# Substitutions in a minibinder against a DUF600 domain-containing protein

The target is a DUF600 domain-containing protein from Comamonadaceae.

Target sequence: MEHPTPESQQLLLALCQALRQDPGLIAPGAAWHKLIVVGVQGKGHSRMYGYRFDAQGEDEAVSPDDGHAQDALRHLQQAMQAEHPAGRAWQACLIRLGSDGRFGVEFEYDNAQRWAVTPANYQQRVQEFAHMPV

Starting binder sequence: SKKSQEKLKKVLEKLEKLAKKYGKAKSEEEKIKVIKEMIEVLKEYRENPENPDDEEFYDNLVLTAFWIVLLGGKGKNLGVKVVPLN

Predicted starting complex, target first:
Amino acid sequence: MEHPTPESQQLLLALCQALRQDPGLIAPGAAWHKLIVVGVQGKGHSRMYGYRFDAQGEDEAVSPDDGHAQDALRHLQQAMQAEHPAGRAWQACLIRLGSDGRFGVEFEYDNAQRWAVTPANYQQRVQEFAHMPV
Amino acid sequence: SKKSQEKLKKVLEKLEKLAKKYGKAKSEEEKIKVIKEMIEVLKEYRENPENPDDEEFYDNLVLTAFWIVLLGGKGKNLGVKVVPLN
């Protein structure tokens, strides 16, 4: 999303705020350096999961405690679909958050499982997430 | 569909109960028993012929159960929400 509309920009910032405020993703008082969150948006349901890393690169699997971040992600998806010339909605989103306030986002339109963490790949996938720059 | 969403709510309720049971388990035997119960819940969902089956939907439920194990049964919910149909 290189040149977001004002609405999409506001919704992306609201999503990042909701992620930072979710105690299941970032426990109160926890020292953290980077959070990687994946959201998968299906018809009638959404799934969100992630990994939190400290400054030494130690990881912890995390899940949202409430629905505010998932609601924010859905609103962003709806706005992006409305802006899309062909009416397309992305299927998965990867959000990278730094404790310093920087963030990045990537959207996947064709493969909802692009960033899936599975029994077969979880060790490799976590290392990939650990090496992603924010 | 609304029918699929109601079935999803029911299966998520069962998995949430099993997540709490998993987090309280004190032995590998107890943890394995809970994993087998989760597998049975997913099989019952899959085998219901009234579900107009969405393979991606089922795969996400299997991954949700895997994430219960990764989280050690912790957390207030499963990171899955039923959302309005558009």
């Amino acid at each position: 999303m290189e040149h977001p509309t004002p609405e999409s920009q506001q919704l992306l910032l609201a999503l990042c705020q909701a992620l930072r405020q979710d105690p299941g993703l970032i426990a109160p008082g926890a020292a953290w350096h980077k959070l990687i969150v994946v959201g998968v948006q299906g018809k009638g349901h959404s799934r969100m999961y992630g990994y939190r890393f400290d400054a030494q690169g130690e990881d912890e699997a995390v899940s949202p405690d409430d629905g505010h971040a998932q609601d924010a992600l859905r609103h962003l998806q709806q706005a992006m679909q409305a802006e899309h010339p062909a009416g397309r909605a992305w299927q998965a989103c990867l959000i990278r958050l730094g404790s310093d306030g920087r963030f990045g986002v990537e959207f996947e339109y064709d493969n909802a499982q692009r960033w899936a963490v599975t029994p077969a790949n979880y060790q490799q996938r976590v290392q990939e997430f650990a090496h992603m720059p924010v | 569909s609304k029918k699929s969403q109601e079935k999803l709510k029911k299966v998520l309720e069962k998995l949430e109960k099993l997540a709490k049971k998993y987090g309280k388990a004190k032995s590998e035997e107890e943890k394995i028993k809970v994993i087998k119960e989760m597998i049975e819940v997913l099989k019952e969902y899959r085998e219901n012929p009234e579900n107009p089956d969405d393979e991606e939907f089922y795969d996400n439920l299997v991954l949700t159960a895997f994430w219960i194990v990764l989280l050690g049964g912790k957390g207030k919910n499963l990171g899955v929400k039923v959302v309005p149909l558009n």

Every structure and binding outcome described here is a computational prediction, not a measurement.

## 1. Thr64Lys/Leu78Tyr

Thr64Lys/Leu78Tyr is predicted to be very damaging to the starting design, which remains the template (the best design so far). Originally, binder Thr64 in helix 3 grazes target Arg47, and loop residue Leu78 grazes target Ser63. Lysine might repel the arginine, but the variant cannot be placed reliably on the target, and neither substitution can be singled out.

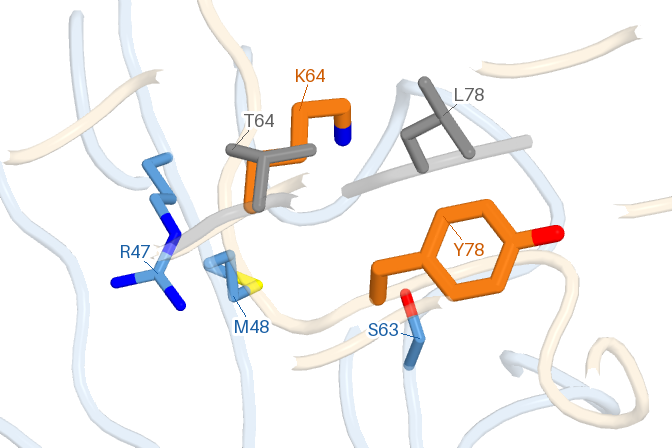
Thr64Lys/Leu78Tyr laid onto the starting pose, with old side chains gray, new ones orange, and target Arg47, Met48 and Ser63 blue. In every panel, a dashed line is a polar contact in that particular model; the description keeps to bonds found in a majority of the models.

## 2. Phe57Tyr

Phe57Tyr is predicted to be harmless but no improvement, and is not retained. The helix 3 ring exchanges target His45 for Lys43, while binder Asn60 takes up contact with His45. New hydrogen bonds from binder Glu56 and Thr64 bring no apparent net benefit.

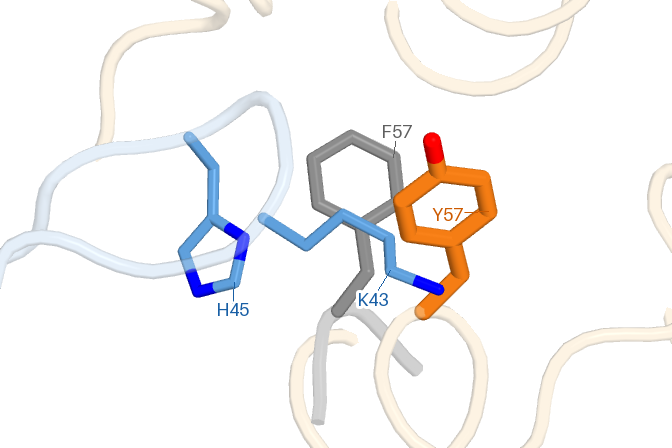
Phe57Tyr with target Lys43 and His45.

## 3. Val83Tyr

The Val83Tyr variant is expected to be a stronger binder and becomes the template. In the binder's C-terminal loop, tyrosine preserves valine's backbone hydrogen bond with target Gly44 and its contacts with His45 and Arg74. It also hydrogen-bonds to the target's Asp71 side chain and the backbone of Gln70 and Asp71, so a long, hydroxyl-tipped ring seems to suit this polar helix. Elsewhere, binder Thr64 and the Leu63 backbone gain hydrogen bonds to target Arg47.

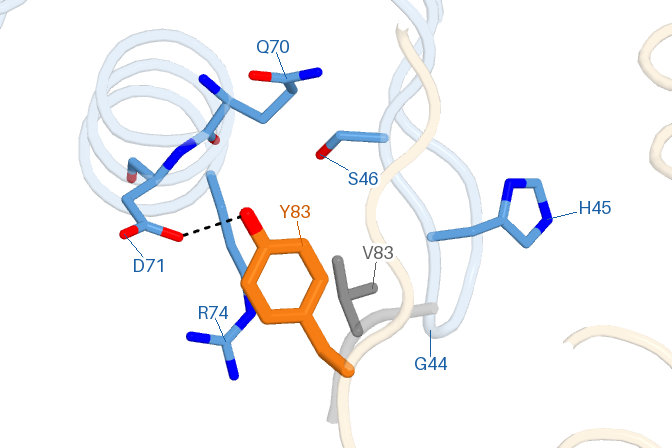
Val83Tyr among target Gly44, His45, Gln70, Asp71 and Arg74.

## 4. Lys74Tyr

Lys74Tyr gives a large predicted loss and is dropped. The binder's loop lysine lies just within reach of target Glu60, whereas tyrosine finds no consistent partner. Lost charge attraction may contribute, although so marginal a contact hardly explains the size of the effect.

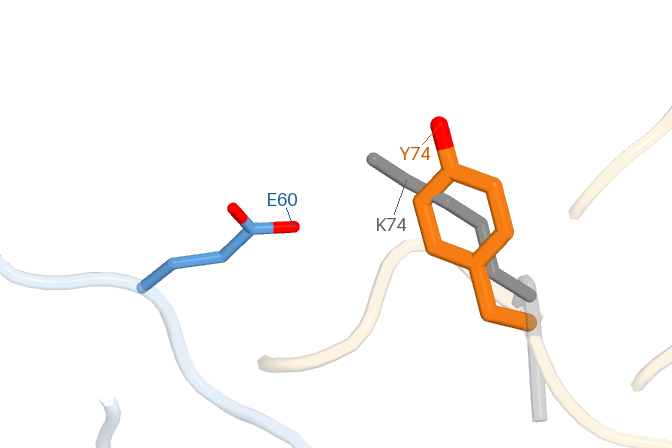
Lys74Tyr with target Glu60.

## 5. Asn60Trp/Trp67Leu

Asn60Trp/Trp67Leu is predicted to destabilize the complex, so the template stands. From helix 3, binder Trp67 spreads across target Tyr49, Gly50, Tyr51, Ala61 and Val117 and hydrogen-bonds to the Val62 backbone. Leucine reaches only Tyr49. The new Trp60 rests against target His45 and Arg47, which asparagine only skimmed, but this apparently falls short of compensating.

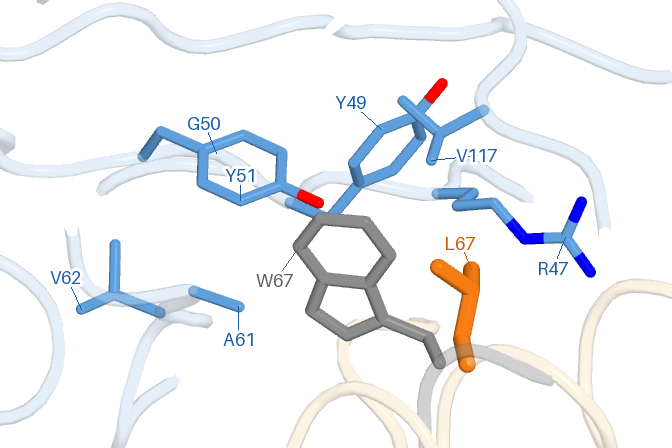
Trp67Leu with target Tyr49, Tyr51, Ala61 and Val117.

## 6. Trp67Gln/Asn77Gly

With Trp67Gln/Asn77Gly, the design is expected to be a much weaker binder and is set aside. Glutamine retains only target Tyr49 among the tryptophan's partners. In the following loop, binder Asn77 hydrogen-bonded to the backbone of target Asp65, while glycine bonds through its own backbone to target Ser63. Reduced packing or a more flexible loop could each be responsible.

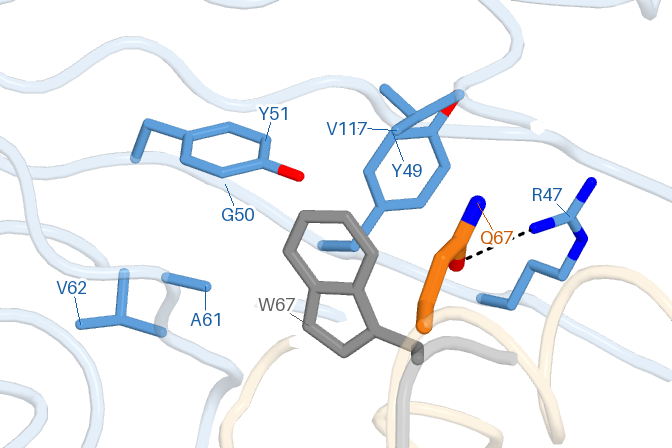
Trp67Gln with target Tyr49, Tyr51, Val62 and Val117.

## 7. Trp67Met

Trp67Met is predicted to be tolerated, leaving the template unchanged. Methionine keeps target Tyr49 but gives up the wider packing and the hydrogen bond to Val62. Its flexible, nonpolar chain may adapt to this surface, but the contacts do not explain why the cost is negligible.

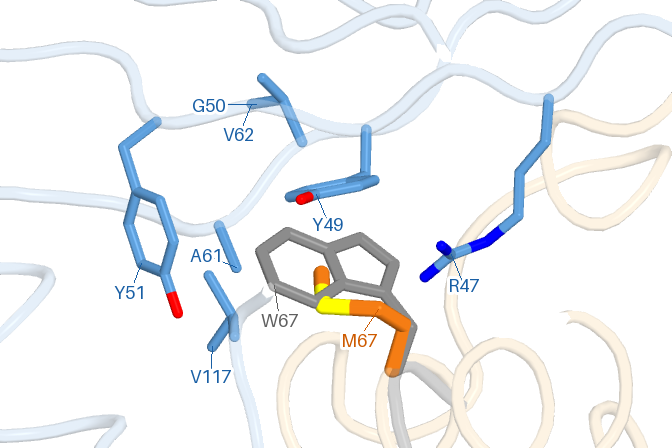
Trp67Met with target Tyr49, Tyr51, Ala61 and Val62.

## 8. Trp67Leu

On its own, Trp67Leu is predicted to be very harmful and is not kept. Leucine merely brushes target Tyr51 and Ala61, and binder Phe66 and Leu71 also lose contacts. Since methionine is similar in size, leucine's branched shape may be the difficulty. The milder loss in variant 5, on the same template, suggests that Trp60 partly offsets this substitution.

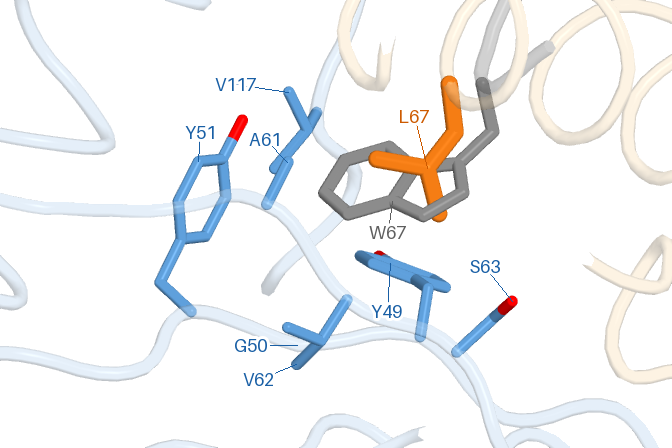
Trp67Leu with target Tyr49, Tyr51, Ala61 and Ser63.

## 9. Thr64Phe

A large predicted loss follows Thr64Phe, and threonine stays. The ring lies against target Arg47 but cannot replace threonine's hydrogen bond to it. The bonds from binder Leu63 to Arg47 and from binder Trp67 to target Val62 also disappear, suggesting that the added bulk disturbs the seating of helix 3.

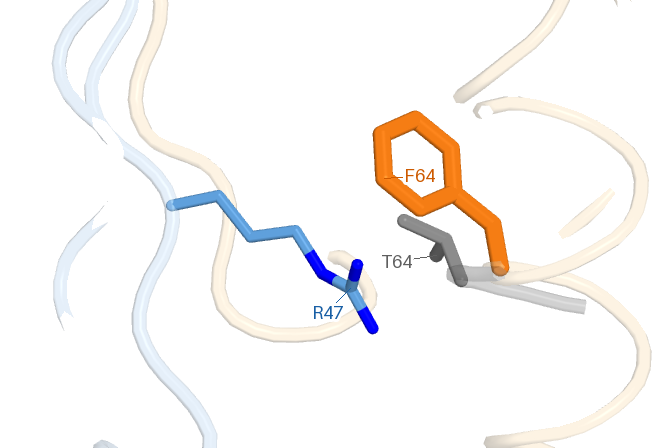
Thr64Phe beside target Arg47.

## 10. Leu8Val/Leu85Phe

Leu8Val/Leu85Phe is predicted to be advantageous, and both substitutions enter the template. In helix 1, the shorter Val8 loses leucine's contact with target His45. Near the binder's C terminus, Phe85 covers target Lys43 and Gly44, where leucine met only Lys43. A flat ring may fit well over the exposed glycine backbone, though this variant does not separate the two effects.

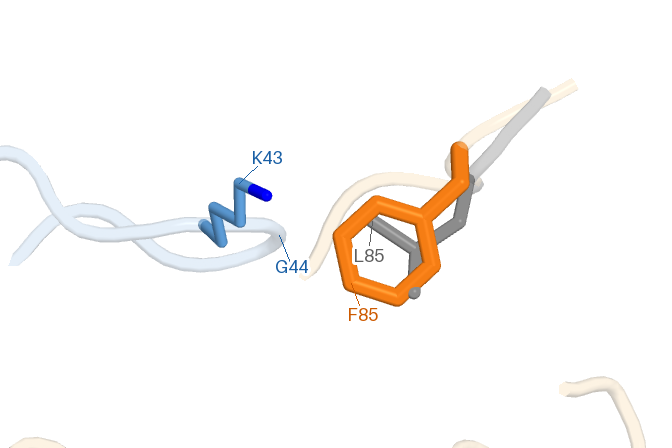
Leu85Phe beside target Lys43 and Gly44.

## 11. Asn77Val

The Asn77Val variant is expected to be a weaker binder and is discarded. Valine touches target Asp65 but lacks the amide that hydrogen-bonded to its backbone. Neighboring binder Lys76 also loses its backbone bond to Asp65, so a branched, nonpolar residue appears poorly suited to this loop.

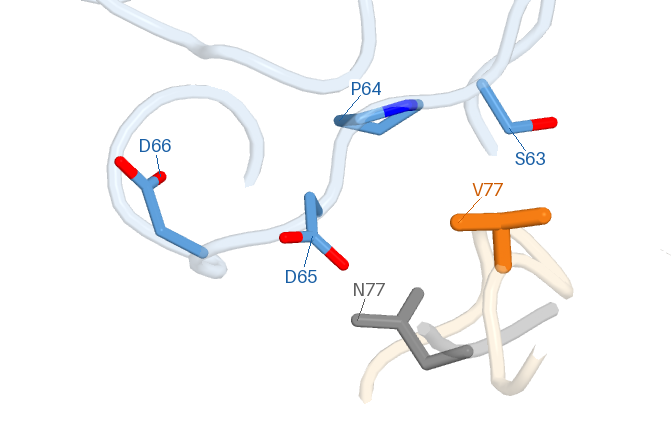
Asn77Val with target Ser63, Pro64, Asp65 and Asp66.

## 12. Trp67Val/Leu70Asp

Trp67Val/Leu70Asp is predicted to destabilize the complex severely, and neither substitution is kept. Valine holds only target Tyr49 and Val117. A helical turn away, Asp70 abandons leucine's contact with target Tyr122 and scarcely reaches Ala61. Both substitutions remove nonpolar surface, which probably outweighs a new salt bridge between binder Lys76 and target Glu60.

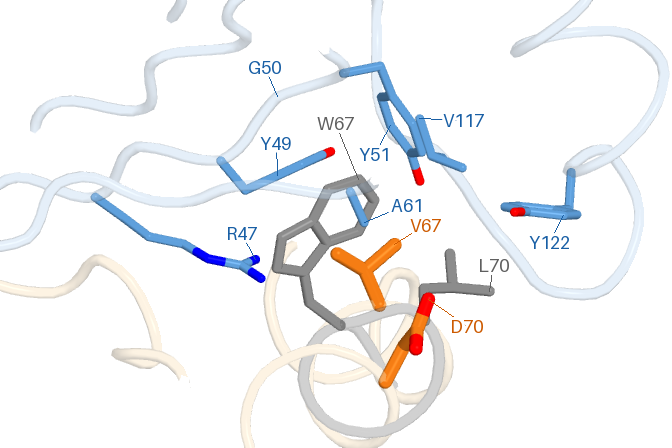
Trp67Val/Leu70Asp with target Tyr49, Ala61, Val117 and Tyr122.

## 13. Phe66Met

Phe66Met is predicted to be highly damaging, so the template keeps phenylalanine. From helix 3, its ring spans target Val117, Thr118, Pro119 and Tyr122, whereas methionine meets only Pro119. Binder Leu63 also loses contact with Thr118. This patch seems to need the breadth of a ring as well as hydrophobicity.

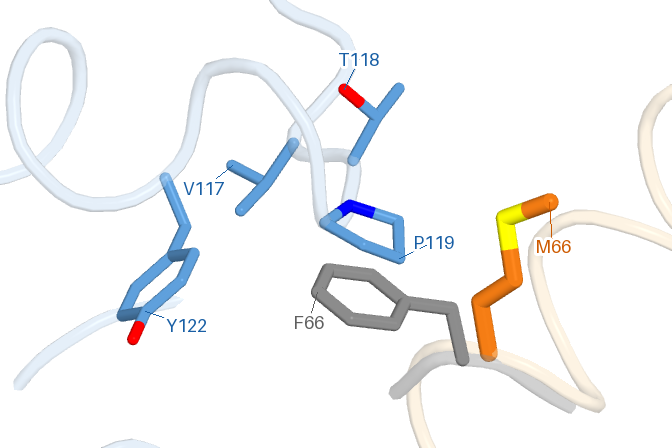
Phe66Met with target Val117, Thr118, Pro119 and Tyr122.

## 14. Thr64Arg

Thr64Arg brings a steep predicted loss and is rejected. It replaces the hydrogen bond to target Arg47 with a nearby positive charge, and binder Asn60 and Leu63 lose their hold on that residue. Repulsion probably contributes, but the result with uncharged phenylalanine suggests that size or the missing hydroxyl matters too.

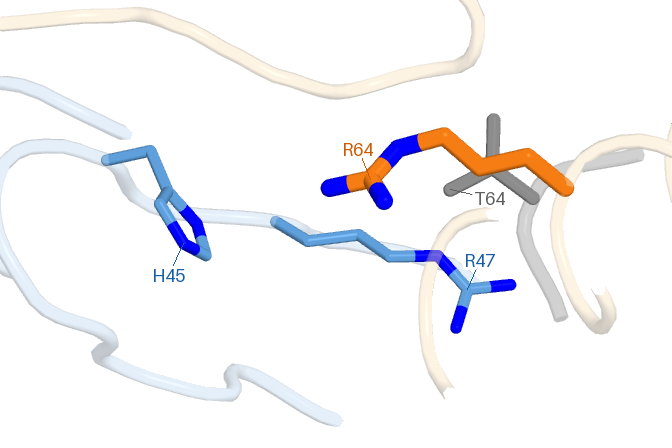
Thr64Arg with target His45 and Arg47.

## 15. Trp67Gln

Made alone, Trp67Gln is predicted to be very harmful, and tryptophan remains. Glutamine contacts only target Tyr49 and makes no hydrogen bond to Val62. A smaller, polar side chain plausibly leaves this largely nonpolar surface poorly covered.

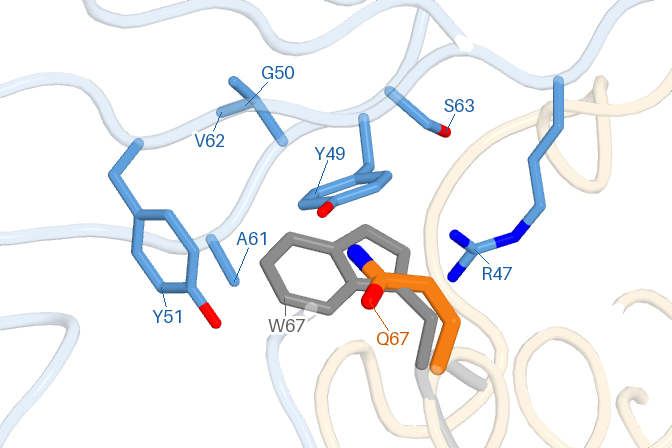
Trp67Gln with target Tyr49, Tyr51, Ala61 and Val62.

## 16. Asp59Ile/Leu71Lys

Asp59Ile/Leu71Lys is predicted to stabilize the complex and becomes the template. Both positions lie in helix 3. Ile59 settles against target Gln113, which aspartate only grazed. Lys71 maintains leucine's contacts with target Ala61, Val62 and Ser63, presumably through its aliphatic stem, and adds a hydrogen bond to Ser63. Either substitution, or both, may underlie the gain.

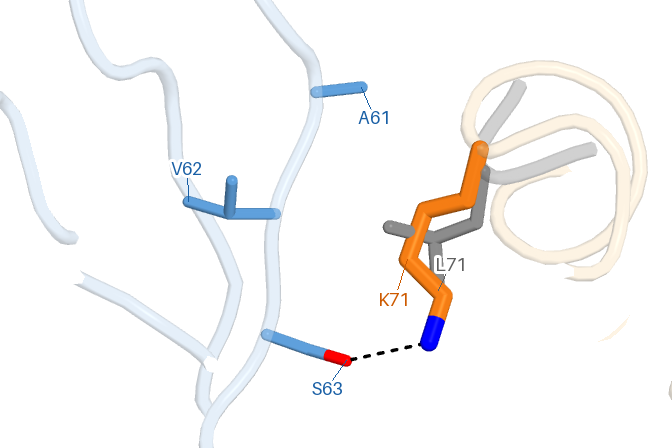
Leu71Lys beside target Ala61, Val62 and Ser63.

## 17. Trp67Gln/Phe85Leu

Trp67Gln/Phe85Leu is predicted to be tolerated, without displacing the template. Leu85 meets target Lys43 and Gly44 as phenylalanine did. Gln67 again lies against only target Tyr49, but here it preserves the hydrogen bond to the Val62 backbone. That bond may compensate for its polarity, although both the template and position 85 differ from variant 15, leaving the cause uncertain.

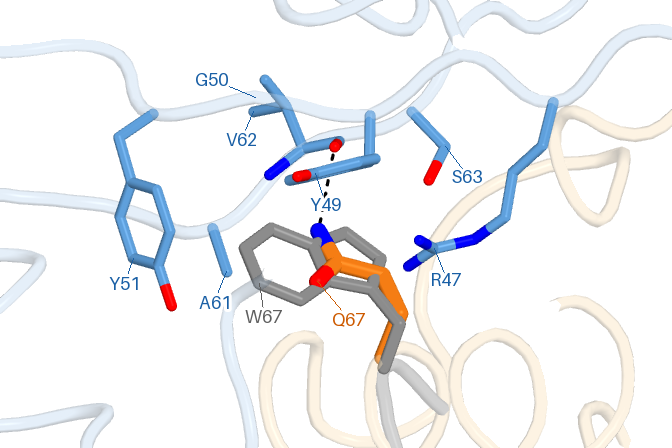
Trp67Gln with target Tyr49, Ala61, Val62 and Ser63.

## Final design and target preferences

The best design is variant 16, which carries Leu8Val/Asp59Ile/Leu71Lys/Val83Tyr/Leu85Phe and is expected to be a much stronger binder than the starting design.

Final binder sequence: SKKSQEKVKKVLEKLEKLAKKYGKAKSEEEKIKVIKEMIEVLKEYRENPENPDDEEFYINLVLTAFWIVLKGGKGKNLGVKVYPFN

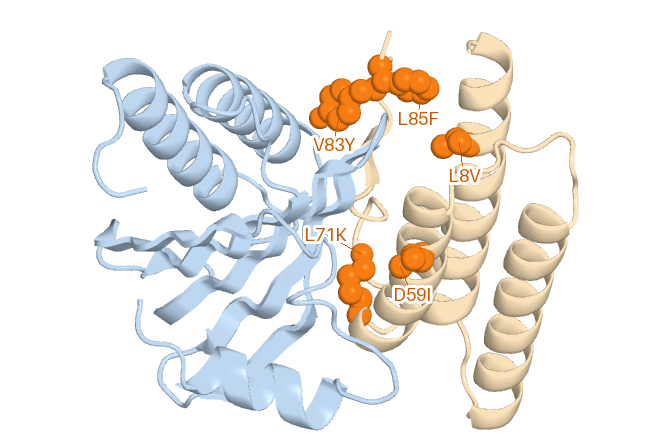
The final complex, with the target pale blue, the binder pale orange and side chains that differ from the start as orange spheres.

The modelled interface rests on helix 3 and the binder's C-terminal segment, where residues 79, 81 and 83 pair through their backbones with target Met48, Ser46 and Gly44. In that segment, the predictions favor tyrosine at 83, reaching target Asp71, the only gain traced to a single substitution. In the preceding loop, they favor keeping Lys74 near target Glu60 and a polar Asn77 beside Asp65.

On helix 3, the predictions favor a small hydrogen-bonding Thr64 facing target Arg47, an aromatic Phe66 over Pro119 and its neighbors, and probably a nonpolar Leu70 against Tyr122. Tryptophan at 67 covers the surface around target Tyr49 most fully, with methionine tolerated and glutamine dependent on context. Ile59 with Lys71, and Val8 with Phe85, are supported only as pairs. The predictions argue against bulky or positively charged residues at 64, methionine at 66, branched aliphatic residues at 67, tyrosine at 74 and valine at 77.